The target is a 145-residue sequence from a UDP-glycosyltransferase domain-containing protein of Carpinus fangiana.

Target sequence: MEKQGKRCLRVVLVPCPFQGHINPMLQLGSILHSNGFSITVVHVQYNSPDPSTHPVFSFIPLPDSSSDQSIIGGRSVDFLLELNAKCKARFPECLAQVMTQIGLHDRIACIIYDEFMYFSEETAKDLKLPSIILRTASASNFFCS

The site spans helices, β-strands and adjoining loops. The starting design is an 81-residue minibinder that the modelling cannot place reliably on the target.

Starting sequence: MARLRARRPVRVRSEEELDALLEEAYEASDGRGAVAFIRLDEDGGLEYILIAPFENEEDKEFIRKILAALLRRAQEARRRR

Predicted complex (target, then binder):
């Protein structure tokens, strides 16, 4: 394996659109960016993050990941299951887009996804990318299944 | 689907403890690794690090760099600066 000494490591963040979940993920991105990582946020098209708040991040919407106006109040288990099913189908092409954009000099070092955006894990495994699950603001234990 | 075994929370307070944790995870049989949960507290600190899934030394190093950056940030954010 050729060691390139590359300094252009990209971390892909997959935030959950629920209230209170987006900002912690973006704060994580800011910390990593200040430490030399490049940040790409792959996000659903429901309650999307505002790219202008982090102009140095790359934002890529997941196609067909909006929950239209038929989802009221936003937090049912059914909504979460439906959203993950839709995103699972399209997430691989989003990652392919990221890989195309970063070219040969950069590499996706890791995918960090909100625990509720669990569709991310299968694709990360298929592409042999390491992953980290972010569990936001809670008093609960983190030894989860 | 990756199946995580329940593990007790591990608080990492130094890069040395981080390195030891990652080496243990890397030596786990079959390269199955473990999914890491990272919790940011209200001060931006990092309270929990668990084994991340990785299959080779290069991935281990990427995960290490990411977690070390977060650990340094948490140490800087601790109230006694």
């Amino acid at each position: 394996m050729e060691k390139q000494g590359k300094r252009c490591l990209r971390v892909v963040l997959v935030p959950c659109p629920f209230q209170g979940h987006i900002n912690p993920m973006l704060q994580l991105g800011s910390i990593l960016h200040s430490n030399g990582f490049s940040i790409t946020v792959v996000h659903v098209q429901y309650n999307s993050p505002d790219p202008s708040t982090h102009p140095v991040f790359s934002f890529i919407p997941l196609p067909d990941s909006s929950s239209d106006q038929s989802i009221i109040g936003g937090r049912s288990v059914d909504f979460l299951l439906e959203l993950n099913a839709k995103c699972k189908a399209r997430f691989p092409e989003c990652l392919a887009q990221v890989m195309t954009q970063i070219g040969l000099h950069d590499r996706i070092a890791c995918i960090i996804y909100d625990e509720f955006m669990y569709f991310s894990e299968e694709t990360a495994k298929d592409l042999k990318l390491p992953s980290i699950i972010l569990r936001t603001a809670s008093a609960s234990n983190f030894f989860c299944s | 689907m990756a199946r995580l075994r329940a593990r007790r929370p591990v608080r990492v307070r130094s890069e040395e403890e981080l390195d030891a944790l990652l080496e243990e995870a890397y030596e786990a049989s079959d390269g199955r690794g473990a999914v890491a949960f990272i919790r940011l507290d209200e001060d931006g600190g990092l309270e929990y690090i668990l084994i991340a899934p990785f299959e080779n030394e290069e991935d281990k190093e990427f995960i290490r760099k990411i977690l070390a950056a977060l650990l340094r940030r948490a140490q800087e954010a601790r109230r006694r600066r």

All structures and binding outcomes here are computed predictions, with no affinity measurements behind them. Each variant is built on the baseline, the best design up to that point, and compared with it. Mutations are always in the binder, and the partners they contact belong to the target.

Variant 1 combines p.Arg8Gln, p.Pro9Asn, p.Ile49Leu and p.Leu70Asn, which together are predicted to hurt binding. Positions 8 and 9 lie in a loop, 49 in strand 2 and 70 in helix 3. Neither design docks reliably, so contacts cannot explain the decline.

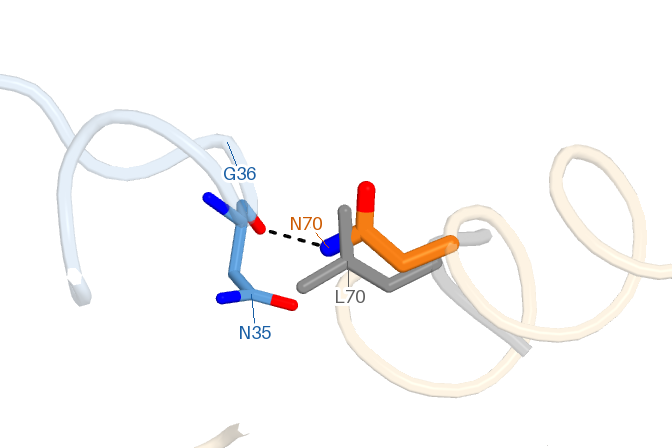
Position 70 (p.Leu70Asn) near target Asn35 and Gly36, with the old binder laid onto the new pose; the old side chain is gray, the new one orange and target residues blue. The close-ups each come from a single predicted structure, whose polar contacts are dashed; the text follows the consensus of the predictions, so the two can differ.

Variant 2, with p.Arg39Met in strand 1 and p.Ala69Gln in helix 3, is expected to bind less avidly than the baseline. It removes a positive charge and adds a longer polar side chain, but its placement is too uncertain to suggest a cause.

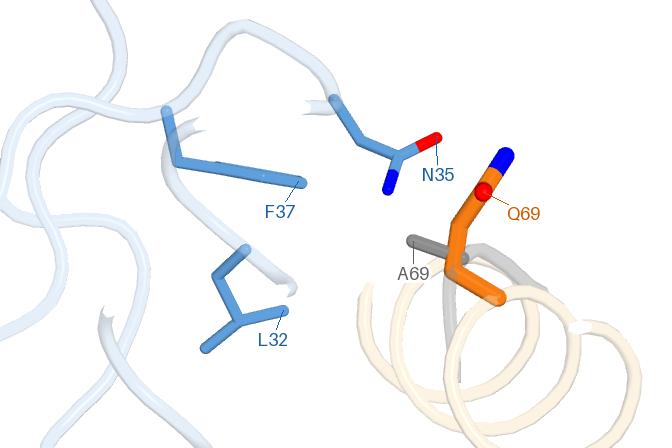
The p.Ala69Gln mutation with target Leu32, Asn35 and Phe37.

In variant 3, p.Leu4Phe in helix 1, the predicted association is about as strong as the baseline's. The new aromatic ring finds no consistent partner on the target, and the starting design is retained.

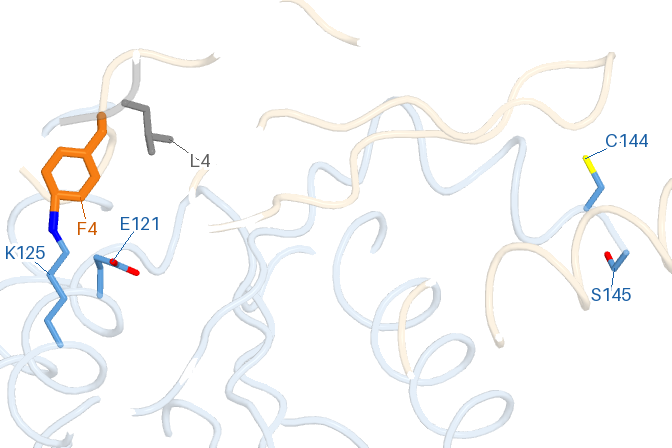
The p.Leu4Phe mutation with target Glu121, Lys125, Cys144 and Ser145.

Variant 4 carries p.Arg7Lys in a loop, p.Arg39Tyr in strand 1, p.Pro53His in strand 2 and p.Ala69Phe in helix 3, a set that seems not to matter for predicted binding. Despite the added ring-bearing side chains, the binder still has no well-defined position.

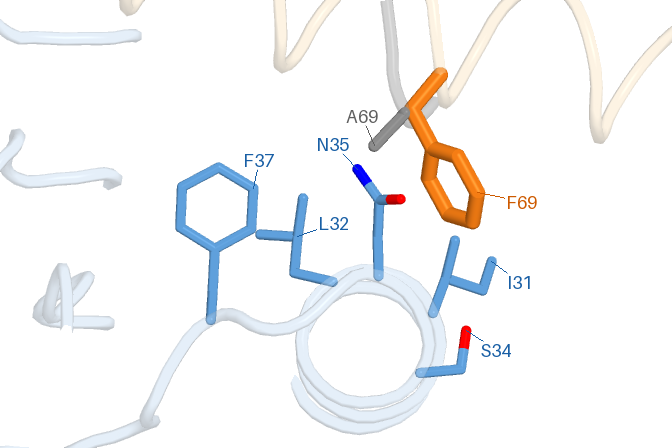
The p.Ala69Phe mutation with target Ile31, Leu32, Asn35 and Phe37.

Variant 5, with p.Asp59Leu and p.Ala69Ser in helix 3, is predicted to bind less avidly than the baseline. An acid becomes hydrophobic and a methyl side chain gains a hydroxyl. With no dependable model of either complex, the loss is unexplained.

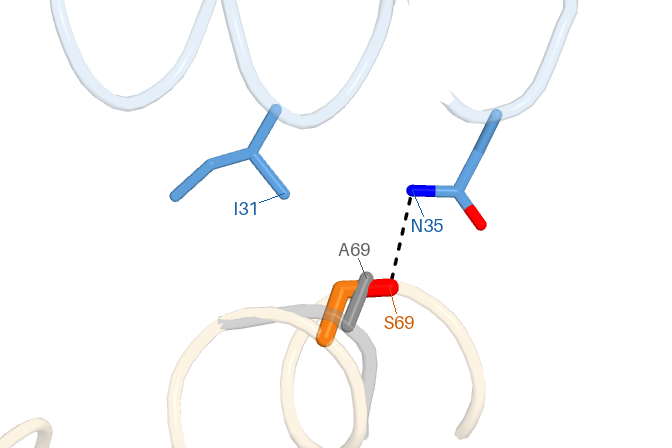
The p.Ala69Ser mutation near target Ile31 and Asn35, with the old binder laid onto the new pose.

In variant 6, which combines p.Gly33Asp, p.Tyr48Trp, p.Ile51Ala and p.Lys65Arg, the computed association is stronger than the baseline's. A defined interface now appears. In strand 2, Trp48 rests against target Leu28 and Ile132, while Ala51 lies against Ile133 and forms a backbone hydrogen bond with Ser131. Arg65 in helix 3 leans on target Phe37, and the loop residue Asp33 has no regular partner. The larger indole may cover hydrophobic surface while the smaller alanine lets the strands approach, although no mutation can be credited individually. This variant becomes the baseline.

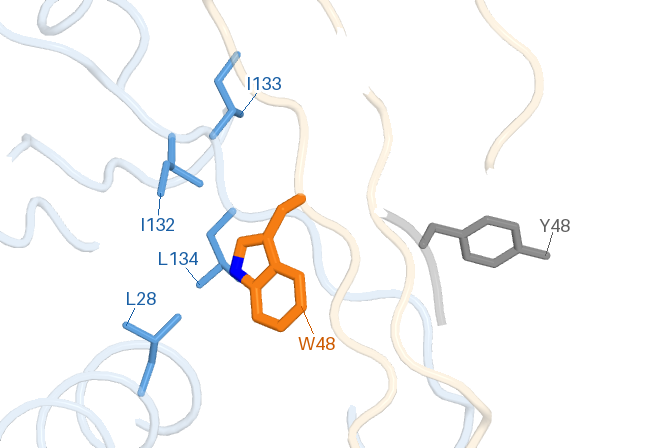
The p.Tyr48Trp mutation with target Leu28, Ile132, Ile133 and Leu134, with the old binder laid onto the new pose.

Variant 7 introduces p.Ile49Glu, p.Ala51Glu, p.Ala52Glu and p.Asp59Ile, which are predicted to hurt binding severely. In the baseline, strand 2 pairs with the target through backbone hydrogen bonds from Ile49 to Ile133 and from Ala51 to Ser131, with Ala52 grazing Pro130 and Ser131. Asp59 in helix 3 forms a salt bridge with Arg107 and touches Pro130. The variant no longer docks reliably, plausibly because it crowds acids along a largely nonpolar strand while removing the charge that pairs with Arg107.

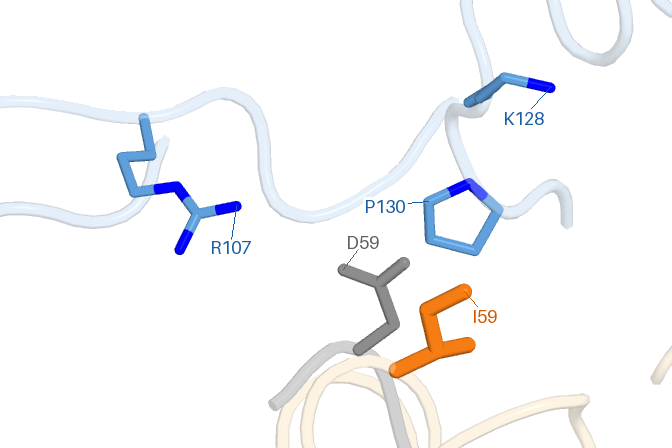
The p.Asp59Ile mutation with target Arg107, Lys128 and Pro130.

Variant 8, with p.Trp48Gln and p.Ile66Leu, is expected to bind far less avidly than the baseline. Trp48 covers target Leu28 and Ile132, and Ile66 in helix 3 fits among Val11, Leu32, Phe37 and Cys110. After mutation, the binder's position is uncertain. Glutamine cannot supply the indole's broad nonpolar face, and leucine branches differently from isoleucine, so either could disturb the packing.

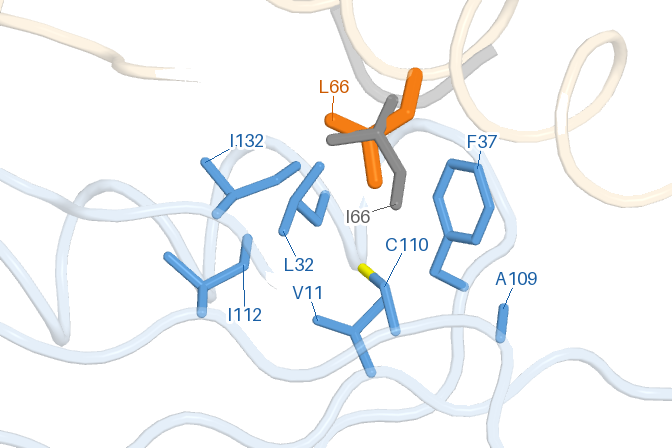
The p.Ile66Leu mutation with target Val11, Leu32, Phe37, Cys110 and Ile132.

In variant 9, with p.Gly44Gln and p.Ala69Val, the modelled association is about as strong as the baseline's. The loop residue Gln44 brushes target Ser138, where glycine has no steady contact. Val69 keeps alanine's contact with Asn35 and also reaches Leu32, but the binder's neighboring Leu70 loses Ile31 and Leu32. The extra bulk appears to redistribute packing without improving it.

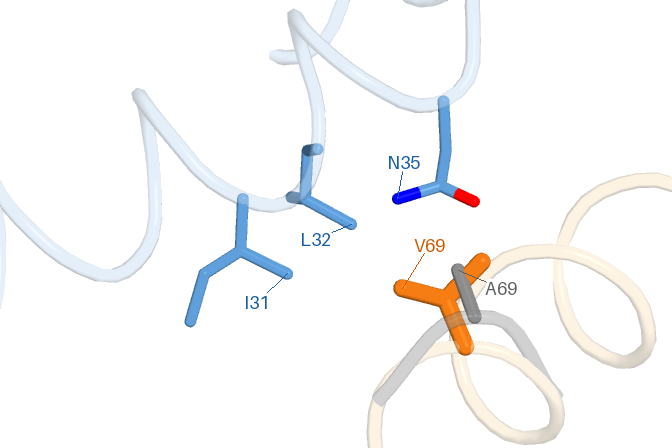
The p.Ala69Val mutation with target Ile31, Leu32 and Asn35.

Variant 10 pairs p.Ile66Lys with p.Ala69Gly, and the pair is predicted to hurt binding greatly. No reliable complex remains. Lysine would bring a charge into the hydrophobic pocket around target Val11, Leu32 and Phe37. Glycine removes the methyl group that meets Asn35 and may also loosen helix 3.

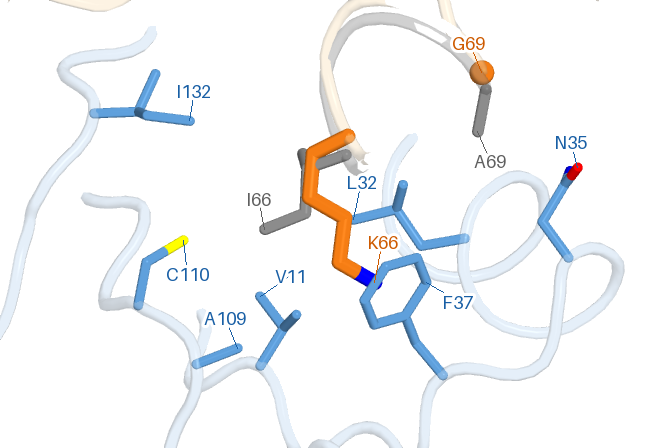
The p.Ile66Lys and p.Ala69Gly mutations near target Val11, Leu32, Asn35 and Phe37, with the variant laid onto the earlier design's pose.

Variant 11, with p.Ile49Gly, p.Ala51Ile, p.Asp59Glu and p.Phe62Lys, is expected to bind less avidly than the baseline. The first two mutations alter the pairing strand, and the third lengthens the acid that meets target Arg107. The fourth replaces a helix 3 ring lying against Leu9, Arg107 and Ala109 with a positive charge. Docking becomes uncertain; repulsion from Arg107 and crowding at position 51 are both possible causes.

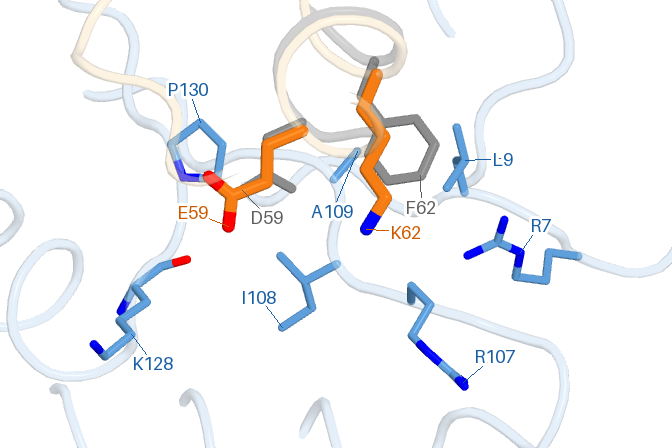
The p.Phe62Lys and p.Asp59Glu mutations with target Leu9, Arg107, Ala109 and Pro130.

In variant 12, p.Ile49Gly alone, the predicted association is about as strong as the baseline's. Position 49 loses its backbone hydrogen bond with target Ile133, and the binder shifts. Its Ala36 now pairs with the backbone of Ser131, its Ile38 meets Leu134 and its Ile66 meets Ile132, which may compensate. The glycine by itself therefore does not account for the decline of variant 11.

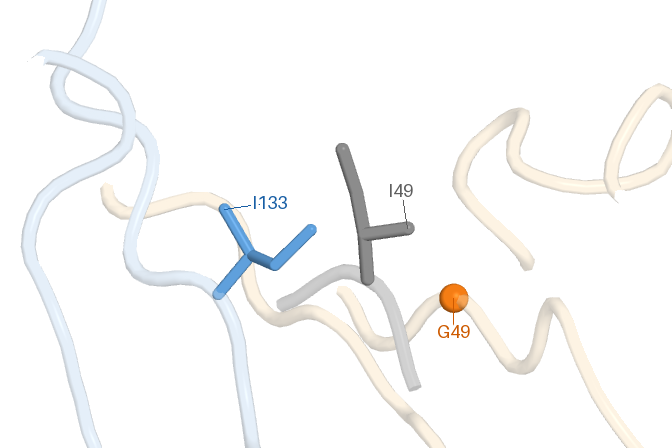
The p.Ile49Gly mutation with target Ile133.

Variant 13 carries p.Ala52Lys and p.Ile66Met, which are predicted to hurt binding severely. A long, charged side chain replaces the alanine that skims target Pro130 and Ser131, and a flexible, unbranched one replaces the isoleucine in the hydrophobic pocket. The binder loses its defined placement. Leucine, lysine and methionine at position 66 all accompany large losses, suggesting a preference for isoleucine's shape, although each comes with a second mutation.

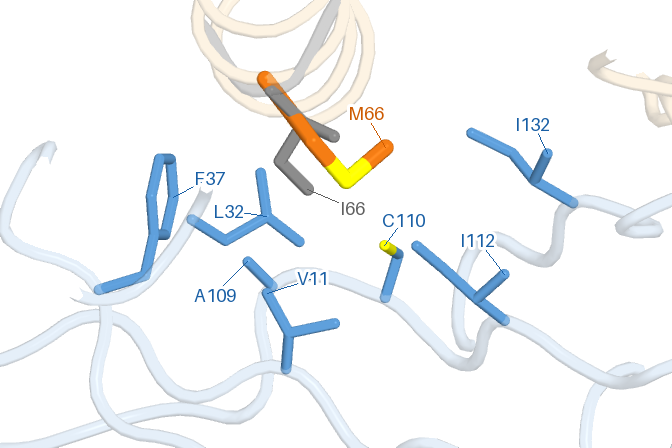
The p.Ile66Met mutation with target Val11, Leu32, Phe37, Cys110 and Ile132.

Variant 14, with p.Pro53Arg in strand 2, is expected to bind far more avidly than the baseline. Proline makes no lasting contact and lacks the backbone NH used in strand pairing. Arg53 hydrogen bonds to target Ser131, including backbone to backbone, and to the backbone of Leu129. It also lies along Glu121 and Lys125, forming a salt bridge with Glu121.

The binder shifts, so that its Ile49 now pairs with and rests against Arg135. Its Leu4 gains Ile133, while its Leu70 loses Leu32. This single mutation probably works both by freeing the backbone to pair in a new register and by supplying a long side chain that reaches nearby partners. It is carried forward.

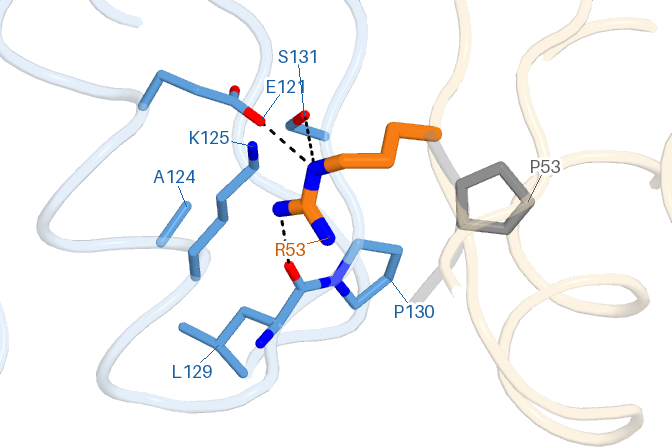
The p.Pro53Arg mutation with target Glu121, Lys125, Leu129 and Ser131, with the old binder laid onto the new pose.

In variant 15, p.Ile49Thr, the computed association is about as strong as the baseline's. Threonine, also β-branched, keeps both the backbone hydrogen bond and the packing with target Arg135, and binder Leu70 regains Leu32. Position 49 seems to depend little on its side chain, and isoleucine is retained.

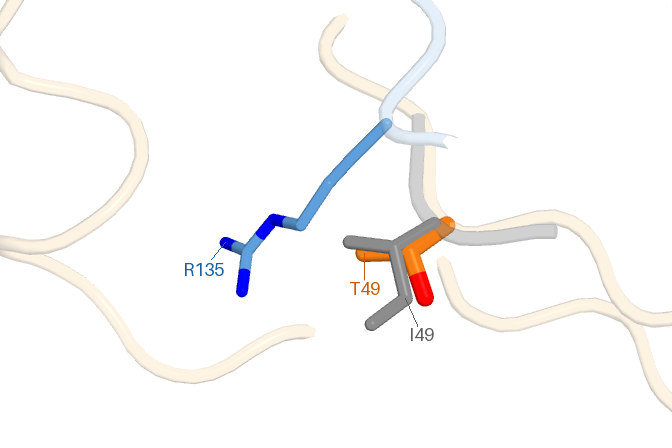
The p.Ile49Thr mutation with target Arg135.

Variant 16 combines p.Leu50Val, p.Arg53Asn, p.Glu58Gln and p.Arg73Ser, which are predicted to hurt binding greatly. In strand 2, the shorter Val50 loses leucine's contacts with target Ile132 and Leu134, and Asn53 retains none of arginine's interactions. In helix 3, neutral Gln58 only grazes target Arg7 and Arg107, with which glutamate forms salt bridges. Ser73 still touches Ile31. New contacts from binder Asp33 to Lys125 and Leu70 to Leu32 apparently cannot offset the combined loss of packing, strand pairing and charge attraction.

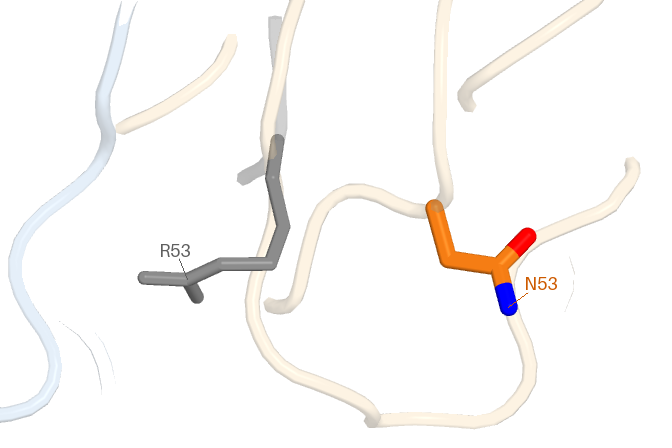
The p.Arg53Asn mutation, with the old binder laid onto the new pose and no target residue close enough to be drawn.

Variant 17, with p.Glu42Met and p.Phe62Ile, is expected to bind more avidly than the baseline. Position 42 in strand 1 stays marginal, exchanging a glancing contact with target Gln27 for one with Ile31. The smaller Ile62 keeps Ala109 but gives up Leu9 and Arg107. Elsewhere, binder Glu47 gains a backbone hydrogen bond with Ala137, and Trp48 gains Pro24 and Gln27. Binder Leu4 loses Ile133, Ile66 loses Val11, and Asp59 loses its salt bridge with Arg107. Longer strand pairing and a better seated tryptophan may outweigh these losses, although the two mutations cannot be separated. Both enter the baseline.

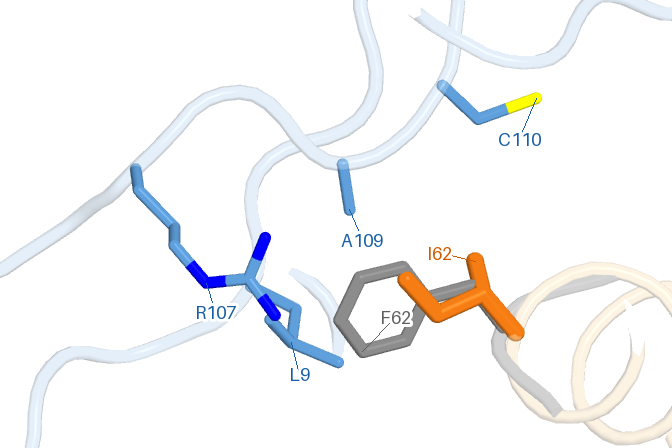
The p.Phe62Ile mutation with target Leu9, Arg107, Ala109 and Cys110.

In variant 18, with p.Arg53Asn and p.Leu70Tyr, the predicted association is weaker than the baseline's. Asn53 keeps the hydrogen bonds to target Ser131 but loses Glu121, Lys125 and Leu129. Leu70 nestles against Leu28 and Ile31, whereas the bulkier, more polar Tyr70 only brushes Ile31. Binder Trp48 also loses Gln27. New contacts from binder Met1 to Tyr118 and from Leu4 to Glu115 and Arg135 seem insufficient to compensate, and either mutation could be responsible.

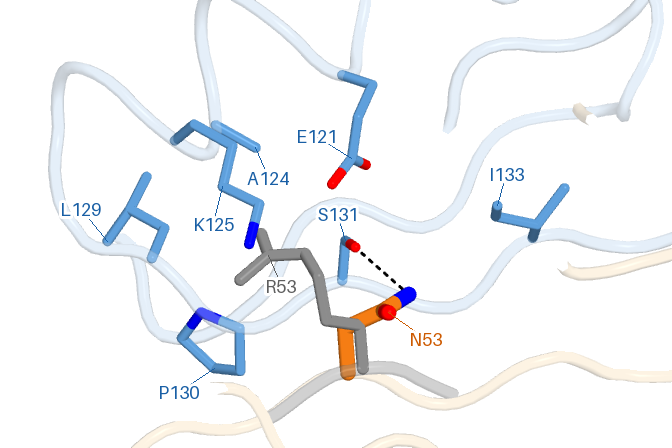
The p.Arg53Asn mutation with target Glu121, Lys125, Leu129 and Ser131.

Variant 19 carries p.Glu47Gln, p.Ile49Phe, p.Arg53Trp and p.Glu55Arg, which together seem not to matter for predicted binding. Gln47 and Phe49 preserve the backbone hydrogen bonds with target Ala137 and Arg135. Trp53 keeps the backbone bond with Ser131 but loses arginine's other interactions, including the Glu121 salt bridge and an unfavorable proximity to Lys125. In the following loop, Arg55 lies against Lys128, which glutamate only grazes, at the cost of bringing like charges together. The salt bridge thus appears dispensable in this combination, suggesting that backbone pairing is a large part of what position 53 provides.

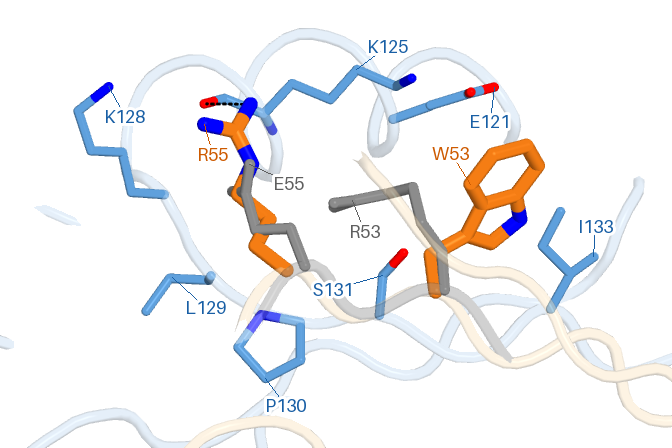
The p.Arg53Trp and p.Glu55Arg mutations with target Glu121, Lys125, Lys128 and Ser131.

The best design overall is variant 17, which carries p.Gly33Asp, p.Glu42Met, p.Tyr48Trp, p.Ile51Ala, p.Pro53Arg, p.Phe62Ile and p.Lys65Arg. It is predicted to bind far better than the starting design, with a confidently modelled interface.

Final sequence: MARLRARRPVRVRSEEELDALLEEAYEASDGRDAVAFIRLDMDGGLEWILAARFENEEDKEIIRRILAALLRRAQEARRRR

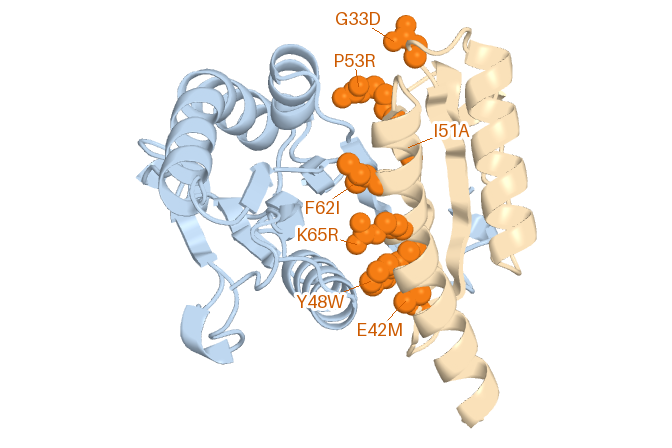
The whole final complex, with the target pale blue, the binder pale orange and the side chains that differ from the start as orange spheres.

Against this target, the predictions favor a binder that pairs along an exposed β-strand and lays a helix over the adjacent hydrophobic surface. Binder positions 45, 47, 49, 51 and 53 form backbone hydrogen bonds with target Ala139, Ala137, Arg135, Ile133 and Ser131, respectively. Positions 47 and 49 tolerate other side chains, and the best designs have small residues at 51 and 52. Position 53 needs a backbone NH, with arginine the best-supported choice. The strand also presents large hydrophobes: Trp48 against target Pro24, Gln27, Leu28, Leu134 and Thr136, and Leu50 against Ile132 and Leu134.

On helix 3, the predictions favor aliphatic side chains, with Ile62 against target Ala109, Ile63 against Pro130 and Ile132, Ile66 among Leu32, Phe37, Cys110 and Ile132, and Leu70 against Leu28 and Ile31. At the rim, binder Glu58 pairs with Arg107, Arg65 covers Phe37 and Arg72 hydrogen bonds to Asn35. The clearest feature to avoid is proline at 53. On the weaker evidence of combined mutations, the predictions also disfavor clustered acids on the pairing strand, lysine at 52 or 62, smaller or polar replacements at 48 and 50, loss of the acid at 58, tyrosine at 70, and replacement of Ile66.